Q: I'm starting from a nanobody against the phosphoribosylglycinamide synthetase C domain-containing protein of Scardovia wiggsiae. Both sequences are numbered straight along the chain.

Target: MTLGVVVASEGYPLAYEKGVELPEKTSGDIITYYAGAKFAENGKALLSNGGRVYMLVTTADTVKAAQDKIYAQIAQQNTDGLFYRTDIGSKAL

Starting binder: DVQLQESGGGLVQAGGSLRLSCAASGSTDSFDIRGWWRQAPGKEREFVARIFLYGTIELADSVKGRFTISIDSAENTLALQMNRLKPEDTAVYYCFALERRKYWGQGTQVTVSS

A model of the two together, with the target as the first chain:
Amino acid sequence: MTLGVVVASEGYPLAYEKGVELPEKTSGDIITYYAGAKFAENGKALLSNGGRVYMLVTTADTVKAAQDKIYAQIAQQNTDGLFYRTDIGSKAL
Amino acid sequence: DVQLQESGGGLVQAGGSLRLSCAASGSTDSFDIRGWWRQAPGKEREFVARIFLYGTIELADSVKGRFTISIDSAENTLALQMNRLKPEDTAVYYCFALERRKYWGQGTQVTVSS
């Protein structure tokens, strides 16, 4: 089972801030696909640059197990200025 | 929007027990994670216990066998039963919920005296 969770700028699809620093700490079995994001001027940090900012993707034996992995990572990371959608299942994967 | 309110903290002697409760109010009844974190003076906030949406429970190694996390479905409250308390458990205990974003309670002080 593959699950993707979209992380968006707080306020999307209405008014939202850009330039929010994205978390760097990612589990090895959760893949981050960036969308509305750009590198900071230092070339190392990523900043939000759109409404839909990135998607977290993982595979597990069940949807429930995949959800637990992704949500545990979100709970551990600094996601100030961002929120996630609780979509179930993968669209592109 | 979700608001979290802790209760049940206080002063207890080592070896004693306390039960913390957390009431949630707001626009949603379902949370992807509910849990407890704590912060001792001069230290960073640390994970204590959590329950995932479908019932998986995780506890920090330092509290396994002593603490139990549960949900009272009748009152939709999260509880933390803390047994065999040690002075090292002294901290402000925060209720935590994850639903679209993170929510934190105001914290409740737990003090364990020797």

How does the binder sit?

A: It uses all three CDR loops to cover one helix of the target and the strand beside it. In CDR1, Asp32 and Ile33 rest on target Tyr71, and Asp32 also hydrogen-bonds to target Tyr84. In CDR2, Arg50 and Phe52 lie over target Ala72, Phe52 also touches target Asp68, and Tyr54 covers target Lys64. In CDR3, Phe96 meets target Ala75, Leu98 sits among target Tyr71, Ile74 and Tyr84, and Arg100 runs along target Phe83 and Tyr84. Arg101 forms a salt bridge with target Glu10, and Lys102 reaches the helix's backbone. Structures and binding changes alike are computed by a model judging predicted interfaces; none of this is measured.

Q: Start in CDR3. What is the impact of p.Phe96Ile on binding strength?

A: Predicted binding strength decreases, by a large margin, so the parent sequence stays. Phe96 lies against target Ala75 on the helix. With Ile96 the model finds no placement it can trust, so the new contacts can't be read. A likely reason is the loss of a broad aromatic face; isoleucine is greasy too, but smaller.

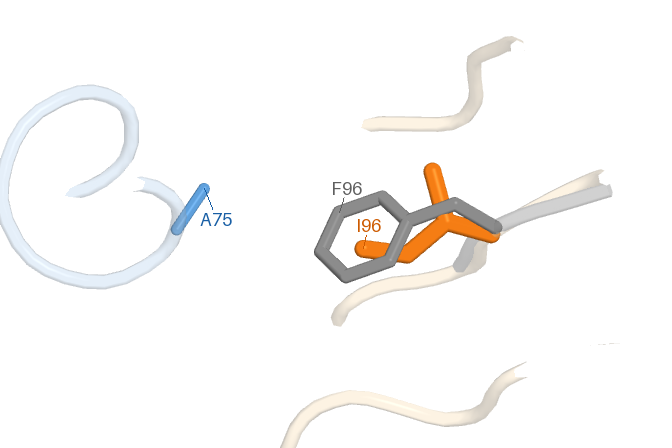
p.Phe96Ile laid onto the earlier design's pose, with the old side chain gray, the new one orange and target Ala75 blue. Dashes in these pictures mark polar contacts in a single prediction; the text follows the consensus of the predictions, so the two can differ.

Q: How does p.Arg50Leu, in CDR2, affect the favourability of binding?

A: It goes down sharply in the prediction, and the parent sequence is kept. Arg50 packs against target Ala72, while the Leu50 mutant has no dependable pose. Leucine removes a positive charge and all hydrogen-bonding ability, which may suit this spot poorly even though the neighbouring alanine is nonpolar.

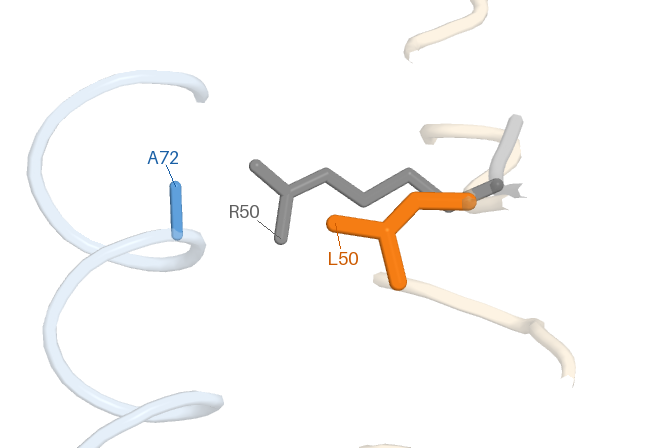
p.Arg50Leu beside target Ala72.

Q: Would swapping the parent sequence for the p.Lys102Gln mutant improve the hit?

A: No, it's a large predicted setback, and the parent sequence remains. The Lys102 side chain hydrogen-bonds to the backbone of target Ile74, Ala75 and Gln77, and it also rests on Ala75. The model can't place the Gln102 mutant reliably. Glutamine can still hydrogen-bond, but it is shorter and uncharged, so it probably can't replace that set of contacts.

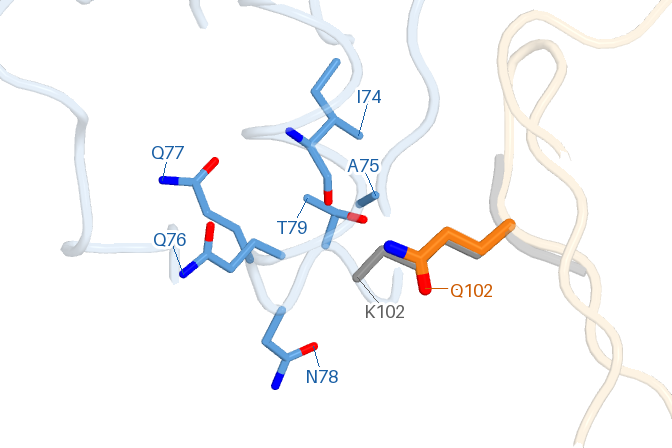
p.Lys102Gln laid onto the earlier design's pose, near target Ile74, Ala75, Gln76, Gln77, Asn78 and Thr79.

Q: I need a binder at least as good as the parent sequence. Does p.Ile33Tyr, in CDR1, clear that bar?

A: No, it is predicted to fall far short, so the mutation is dropped. Ile33 is a compact greasy contact for target Tyr71. With Tyr33 the prediction yields no trustworthy arrangement. Tyrosine is much bulkier, and the likeliest problem is lack of room.

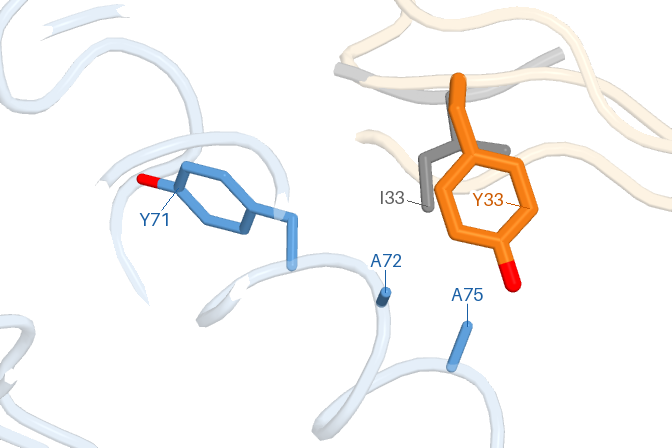
p.Ile33Tyr near target Tyr71, Ala72 and Ala75.

Q: Back to position 50, this time with p.Arg50His. What is its impact on binding strength?

A: Predicted binding strength increases, and this mutant becomes the parent sequence. Arg50's packing on target Ala72 gives way to only light contact between His50 and target Ala75 and Gln76. Meanwhile the binder's framework residue Trp37 now packs on Gln76. Perhaps the smaller histidine lets that tryptophan in, though His50's own contacts don't account for the gain.

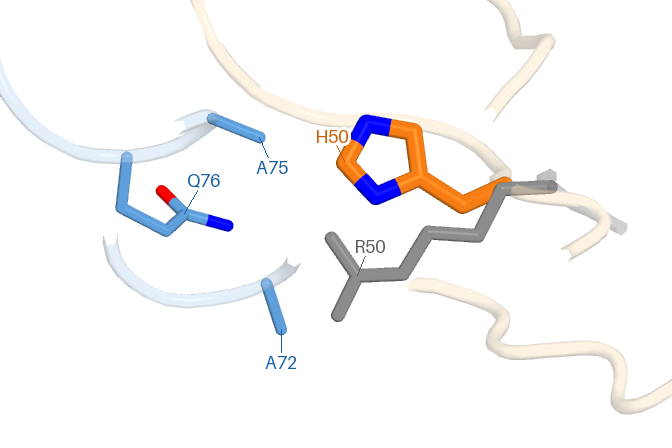
p.Arg50His near target Ala72, Ala75 and Gln76.

Q: With His50 in place, how does p.Arg101Tyr affect the favourability of binding?

A: It is predicted to go down, and by a lot; the parent sequence keeps Arg101. That arginine holds a salt bridge with target Glu10. Tyr101 packs on Glu10 and target Phe83 instead, and Lys102 gains contact with target Ile74. More surface is touched, yet the result is poor, probably because tyrosine has no positive charge to pair with the glutamate.

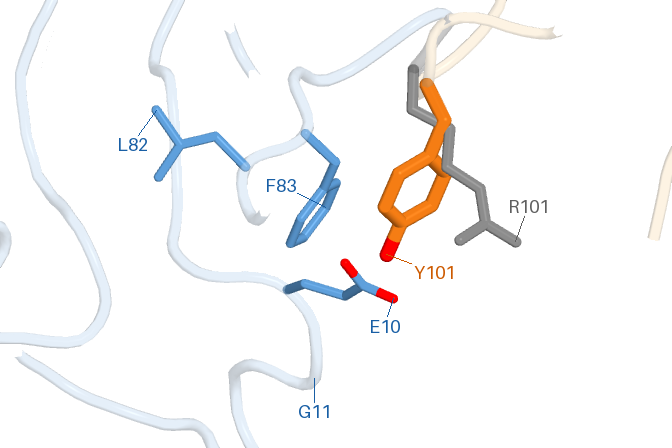
p.Arg101Tyr near target Glu10, Gly11, Leu82 and Phe83.

Q: Would the p.Phe96Thr mutant be a better hit than the parent sequence?

A: No, the prediction shows a large setback, and Phe96 stays. Its packing on target Ala75 is replaced by nothing that can be read, since the model settles on no reliable pose. Threonine is small and partly polar, so it likely gives up most of the greasy surface phenylalanine offers. Isoleucine failed here too, which suggests that being nonpolar isn't enough and that size or aromaticity counts.

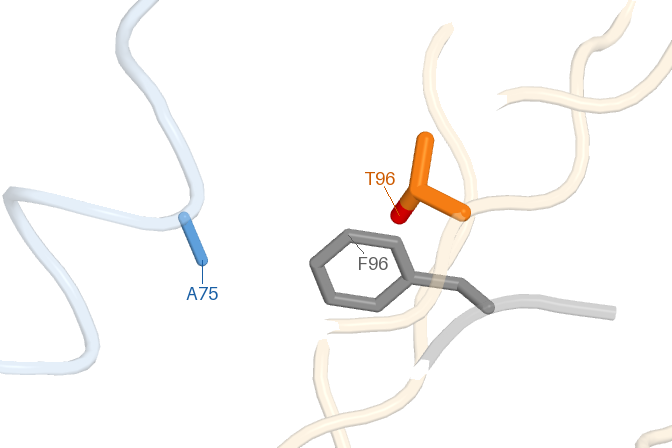
p.Phe96Thr beside target Ala75.

Q: Does p.Glu99Trp, also in CDR3, at least match the parent sequence?

A: Yes, and it is predicted to surpass it, so Trp99 joins His50 in the parent sequence. Glu99 only grazes target Tyr84. Trp99 touches Tyr84 and target Thr86, still lightly. The plausible gain is a large aromatic surface where a charged side chain had no partner, though such light contacts explain it only in part.

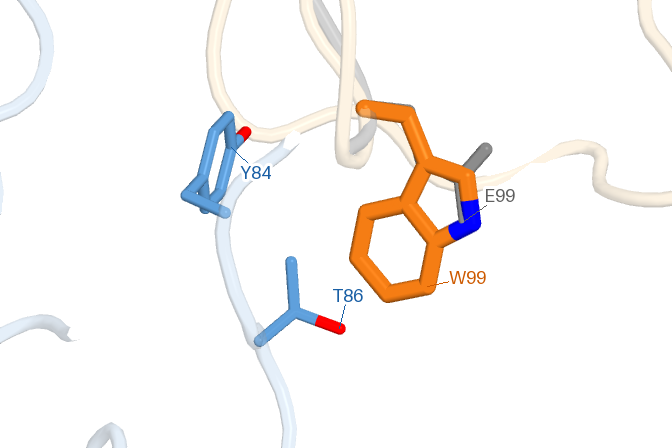
p.Glu99Trp near target Tyr84 and Thr86.

Q: What does p.Ile33Thr do to binding strength?

A: Predicted binding strength decreases greatly, and the parent sequence is unchanged. Ile33 packs firmly on target Tyr71, whereas Thr33 hardly meets it. Threonine is similar in shape but carries a hydroxyl and less greasy surface, which probably weakens the contact with the tyrosine ring. With the tyrosine mutant also failing, this position seems to want something both nonpolar and moderate in size.

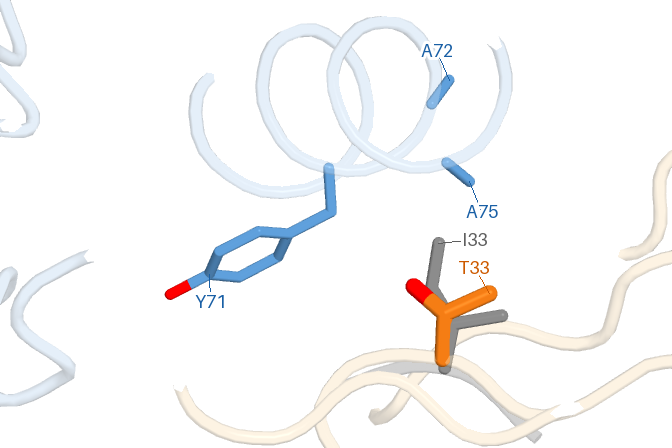
p.Ile33Thr near target Tyr71, Ala72 and Ala75.

Q: And p.Leu98Met: how does it shift the favourability of binding?

A: It is predicted to be essentially unaffected, so the mutation isn't carried forward. Leu98 packs on target Tyr71, Ile74 and Tyr84. Met98 keeps all three and adds target Ala75, while Lys102 picks up Ile74. Both side chains are nonpolar and similar in size, which fits an even result; the extra contacts bring no clear benefit.

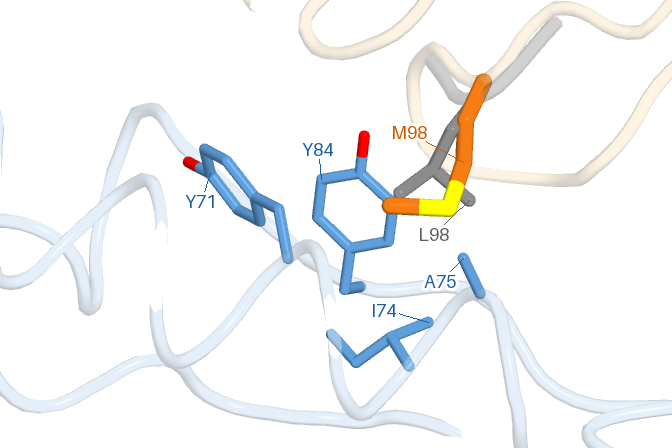
p.Leu98Met among target Tyr71, Ile74, Ala75 and Tyr84.

Q: Would swapping the parent sequence for the p.Phe52Leu mutant improve the hit?

A: No, a severe setback is predicted, and Phe52 stays. Phe52 covers both target Asp68 and Ala72. Leu52 keeps Asp68 but loses Ala72. Tyr54 gains a hydrogen bond to target Gln67, which evidently doesn't compensate. The smaller, non-aromatic leucine probably can't span both helix residues.

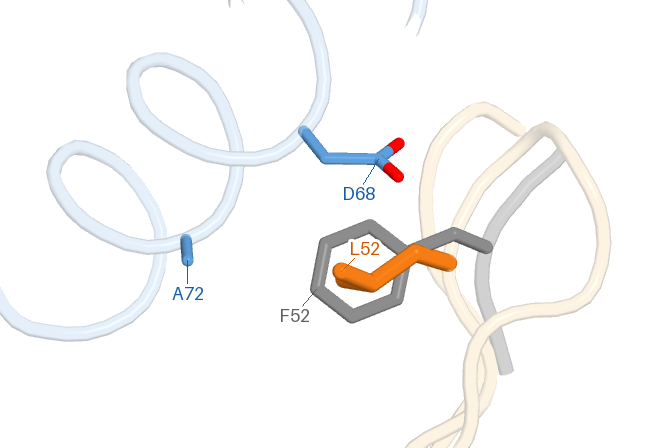
p.Phe52Leu near target Asp68 and Ala72.

Q: Does p.His50Lys clear the bar set by the parent sequence?

A: No, it's predicted to fall well below it, and His50 is retained. His50 makes light contact with target Ala75 and Gln76; for Lys50 the model offers no pose worth reading. Lysine is longer and more flexible than histidine and carries a full charge. Charge alone is a doubtful culprit, because the starting design tolerated arginine here.

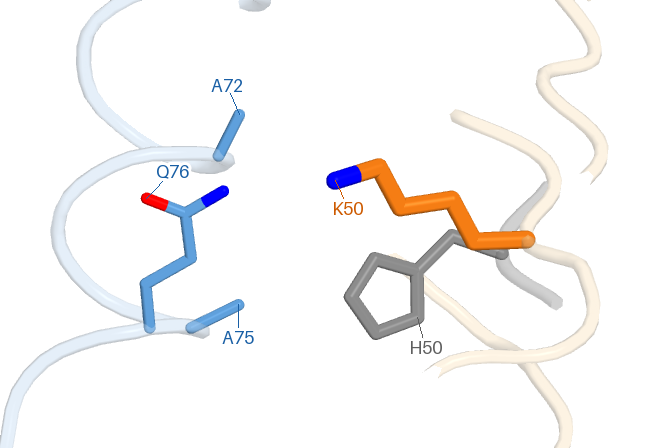
p.His50Lys near target Ala72, Ala75 and Gln76.

Q: What is the impact of p.Leu98Ile on binding strength?

A: Predicted binding strength decreases, clearly though not drastically, so Leu98 stays. Ile98 holds target Tyr71 and Tyr84 but trades Ile74 for Ala75. Around it, Asp32 swaps its hydrogen bond from Tyr84 to target Gln67, Arg100 loses a backbone hydrogen bond to Tyr84, and Lys102 gains contact with Ile74. Isoleucine is as greasy as leucine but branches closer to the backbone, so shape is the likelier issue.

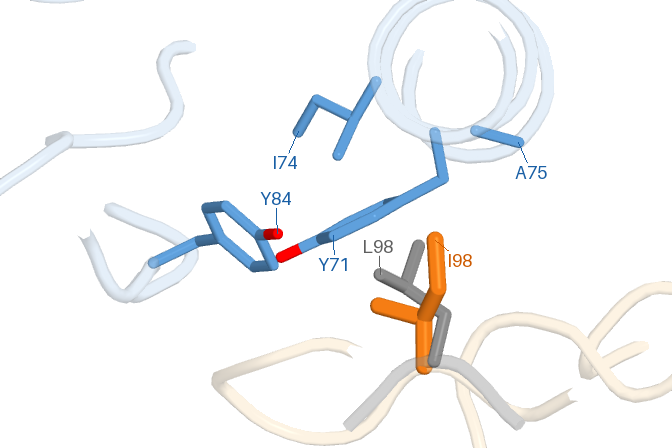
p.Leu98Ile among target Tyr71, Ile74, Ala75 and Tyr84.

Q: Now a double mutant, p.Asp32Glu + p.Arg100Thr. How is the favourability of binding affected?

A: It is predicted to drop steeply, and neither mutation is kept. Glu32 still packs on target Tyr71 but loses Asp32's hydrogen bond to Tyr84. Thr100 keeps a backbone-to-backbone hydrogen bond with Tyr84 but loses arginine's packing on target Phe83 and a second backbone hydrogen bond. Leu98 gains Ala75 and Lys102 gains Ile74. Lost contacts at both positions may contribute, but the pair can't show which matters more.

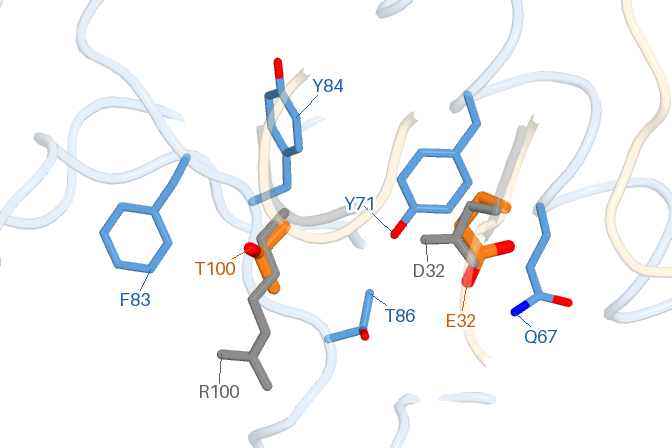
p.Asp32Glu + p.Arg100Thr near target Gln67, Tyr71, Phe83, Tyr84 and Thr86.

Q: Would p.Phe52Pro make a better hit than the parent sequence?

A: No, it's another large setback by prediction, and the parent sequence holds. Phe52's packing on target Asp68 and Ala72 vanishes, with Pro52 making no lasting contact. Nearby, Thr56 loses its hydrogen bond to Asp68. Proline is small and rigid, so it probably both removes the aromatic surface and disturbs the loop.

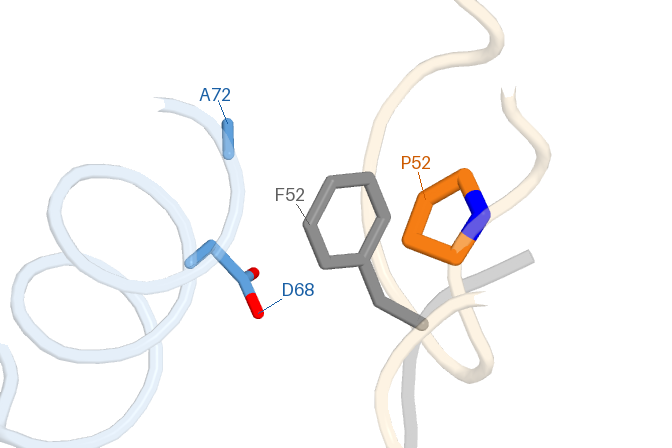
p.Phe52Pro near target Asp68 and Ala72.

Q: Does the double mutant p.Leu53Arg + p.Leu98Met at least match the parent sequence?

A: Yes, and it is predicted to surpass it, so both mutations enter the parent sequence. Met98 keeps Leu98's contacts with target Tyr71, Ile74 and Tyr84, adds Ala75, and gains a backbone hydrogen bond to Tyr84. Arg100 gains a hydrogen bond to target Thr86, and Lys102 touches Ile74. Position 53, in CDR2, has no steady target contact before or after. Since p.Leu98Met alone came out even, Arg53 seems to matter in this pairing, but the contacts don't show how.

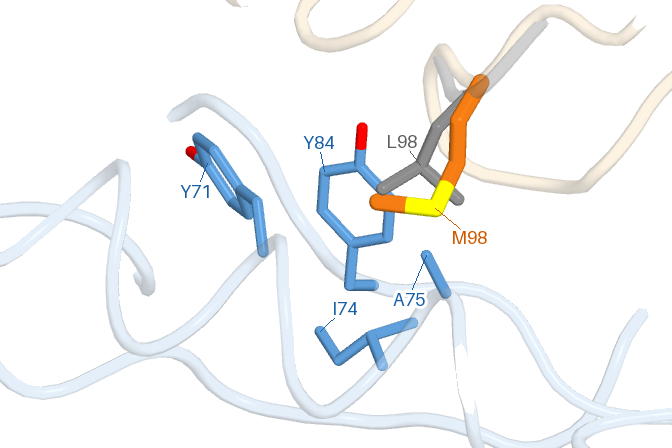
p.Leu98Met, from the double mutant, among target Tyr71, Ile74, Ala75 and Tyr84.

Q: What does p.Asp32Tyr do to binding strength?

A: Predicted binding strength decreases heavily, and Asp32 stays. Asp32 packs on target Tyr71 and Tyr84 and hydrogen-bonds to Tyr84. Tyr32 packs on Gln67 and Tyr71 instead, losing Tyr84. Tyr54 gains a hydrogen bond to Gln67, but Trp99 loses its packing on Thr86, and Arg100 loses hydrogen bonds to Tyr84 and Thr86 and ends up near the like-charged target Arg85. The bulkier, uncharged tyrosine probably upsets the neighbouring CDR3 contacts.

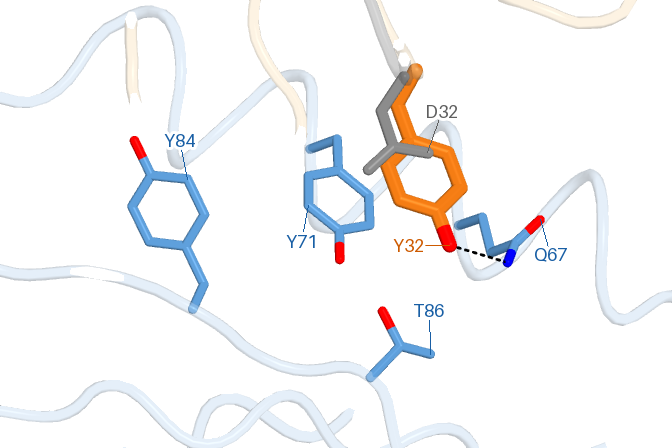
p.Asp32Tyr near target Gln67, Tyr71, Tyr84 and Thr86.

Q: So which sequence is the overall best?

A: The parent sequence as it now stands, carrying p.Arg50His + p.Leu53Arg + p.Leu98Met + p.Glu99Trp. It is predicted to bind far better than the starting design, with a confidently modelled interface.

Final binder: DVQLQESGGGLVQAGGSLRLSCAASGSTDSFDIRGWWRQAPGKEREFVAHIFRYGTIELADSVKGRFTISIDSAENTLALQMNRLKPEDTAVYYCFAMWRRKYWGQGTQVTVSS

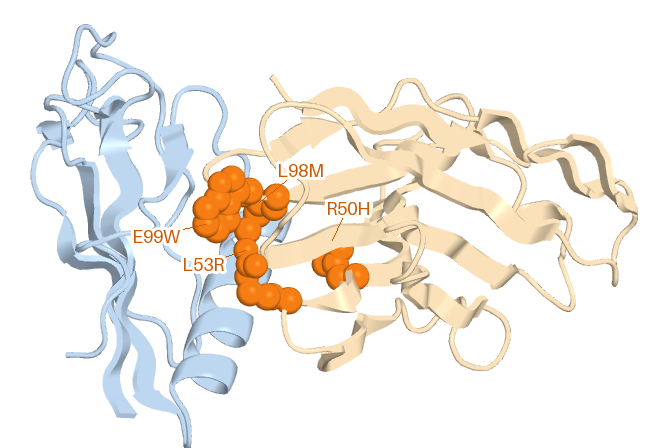
The whole final complex, with the target pale blue, the binder pale orange and the side chains that differ from the start shown as orange spheres.

Q: What does this target want from a binder?

A: The predictions favor aromatic bulk over the helix: phenylalanine at 52, facing target Asp68 and Ala72, and at 96, facing Ala75. Smaller replacements fail at both. Position 33 favors a mid-sized greasy side chain against Tyr71, neither bulky like tyrosine nor polar like threonine. Position 98 favors flexible nonpolar leucine or methionine over isoleucine.

Charge matters at the edges. Arg101 is favored opposite Glu10, and Lys102 for reaching the helix's backbone. Asp32 is favored over tyrosine beside Tyr84; glutamate there, and threonine in place of Arg100, were only tried together, so their separate costs remain unknown. At 50, histidine is favored over arginine, with leucine and lysine best avoided. Tryptophan is favored over glutamate at 99, near Tyr84 and Thr86. Arginine at 53 looks helpful alongside Met98, but it was never tried alone.

More contacts don't guarantee a better prediction: the tyrosine at 101 touches more of the target and still loses badly.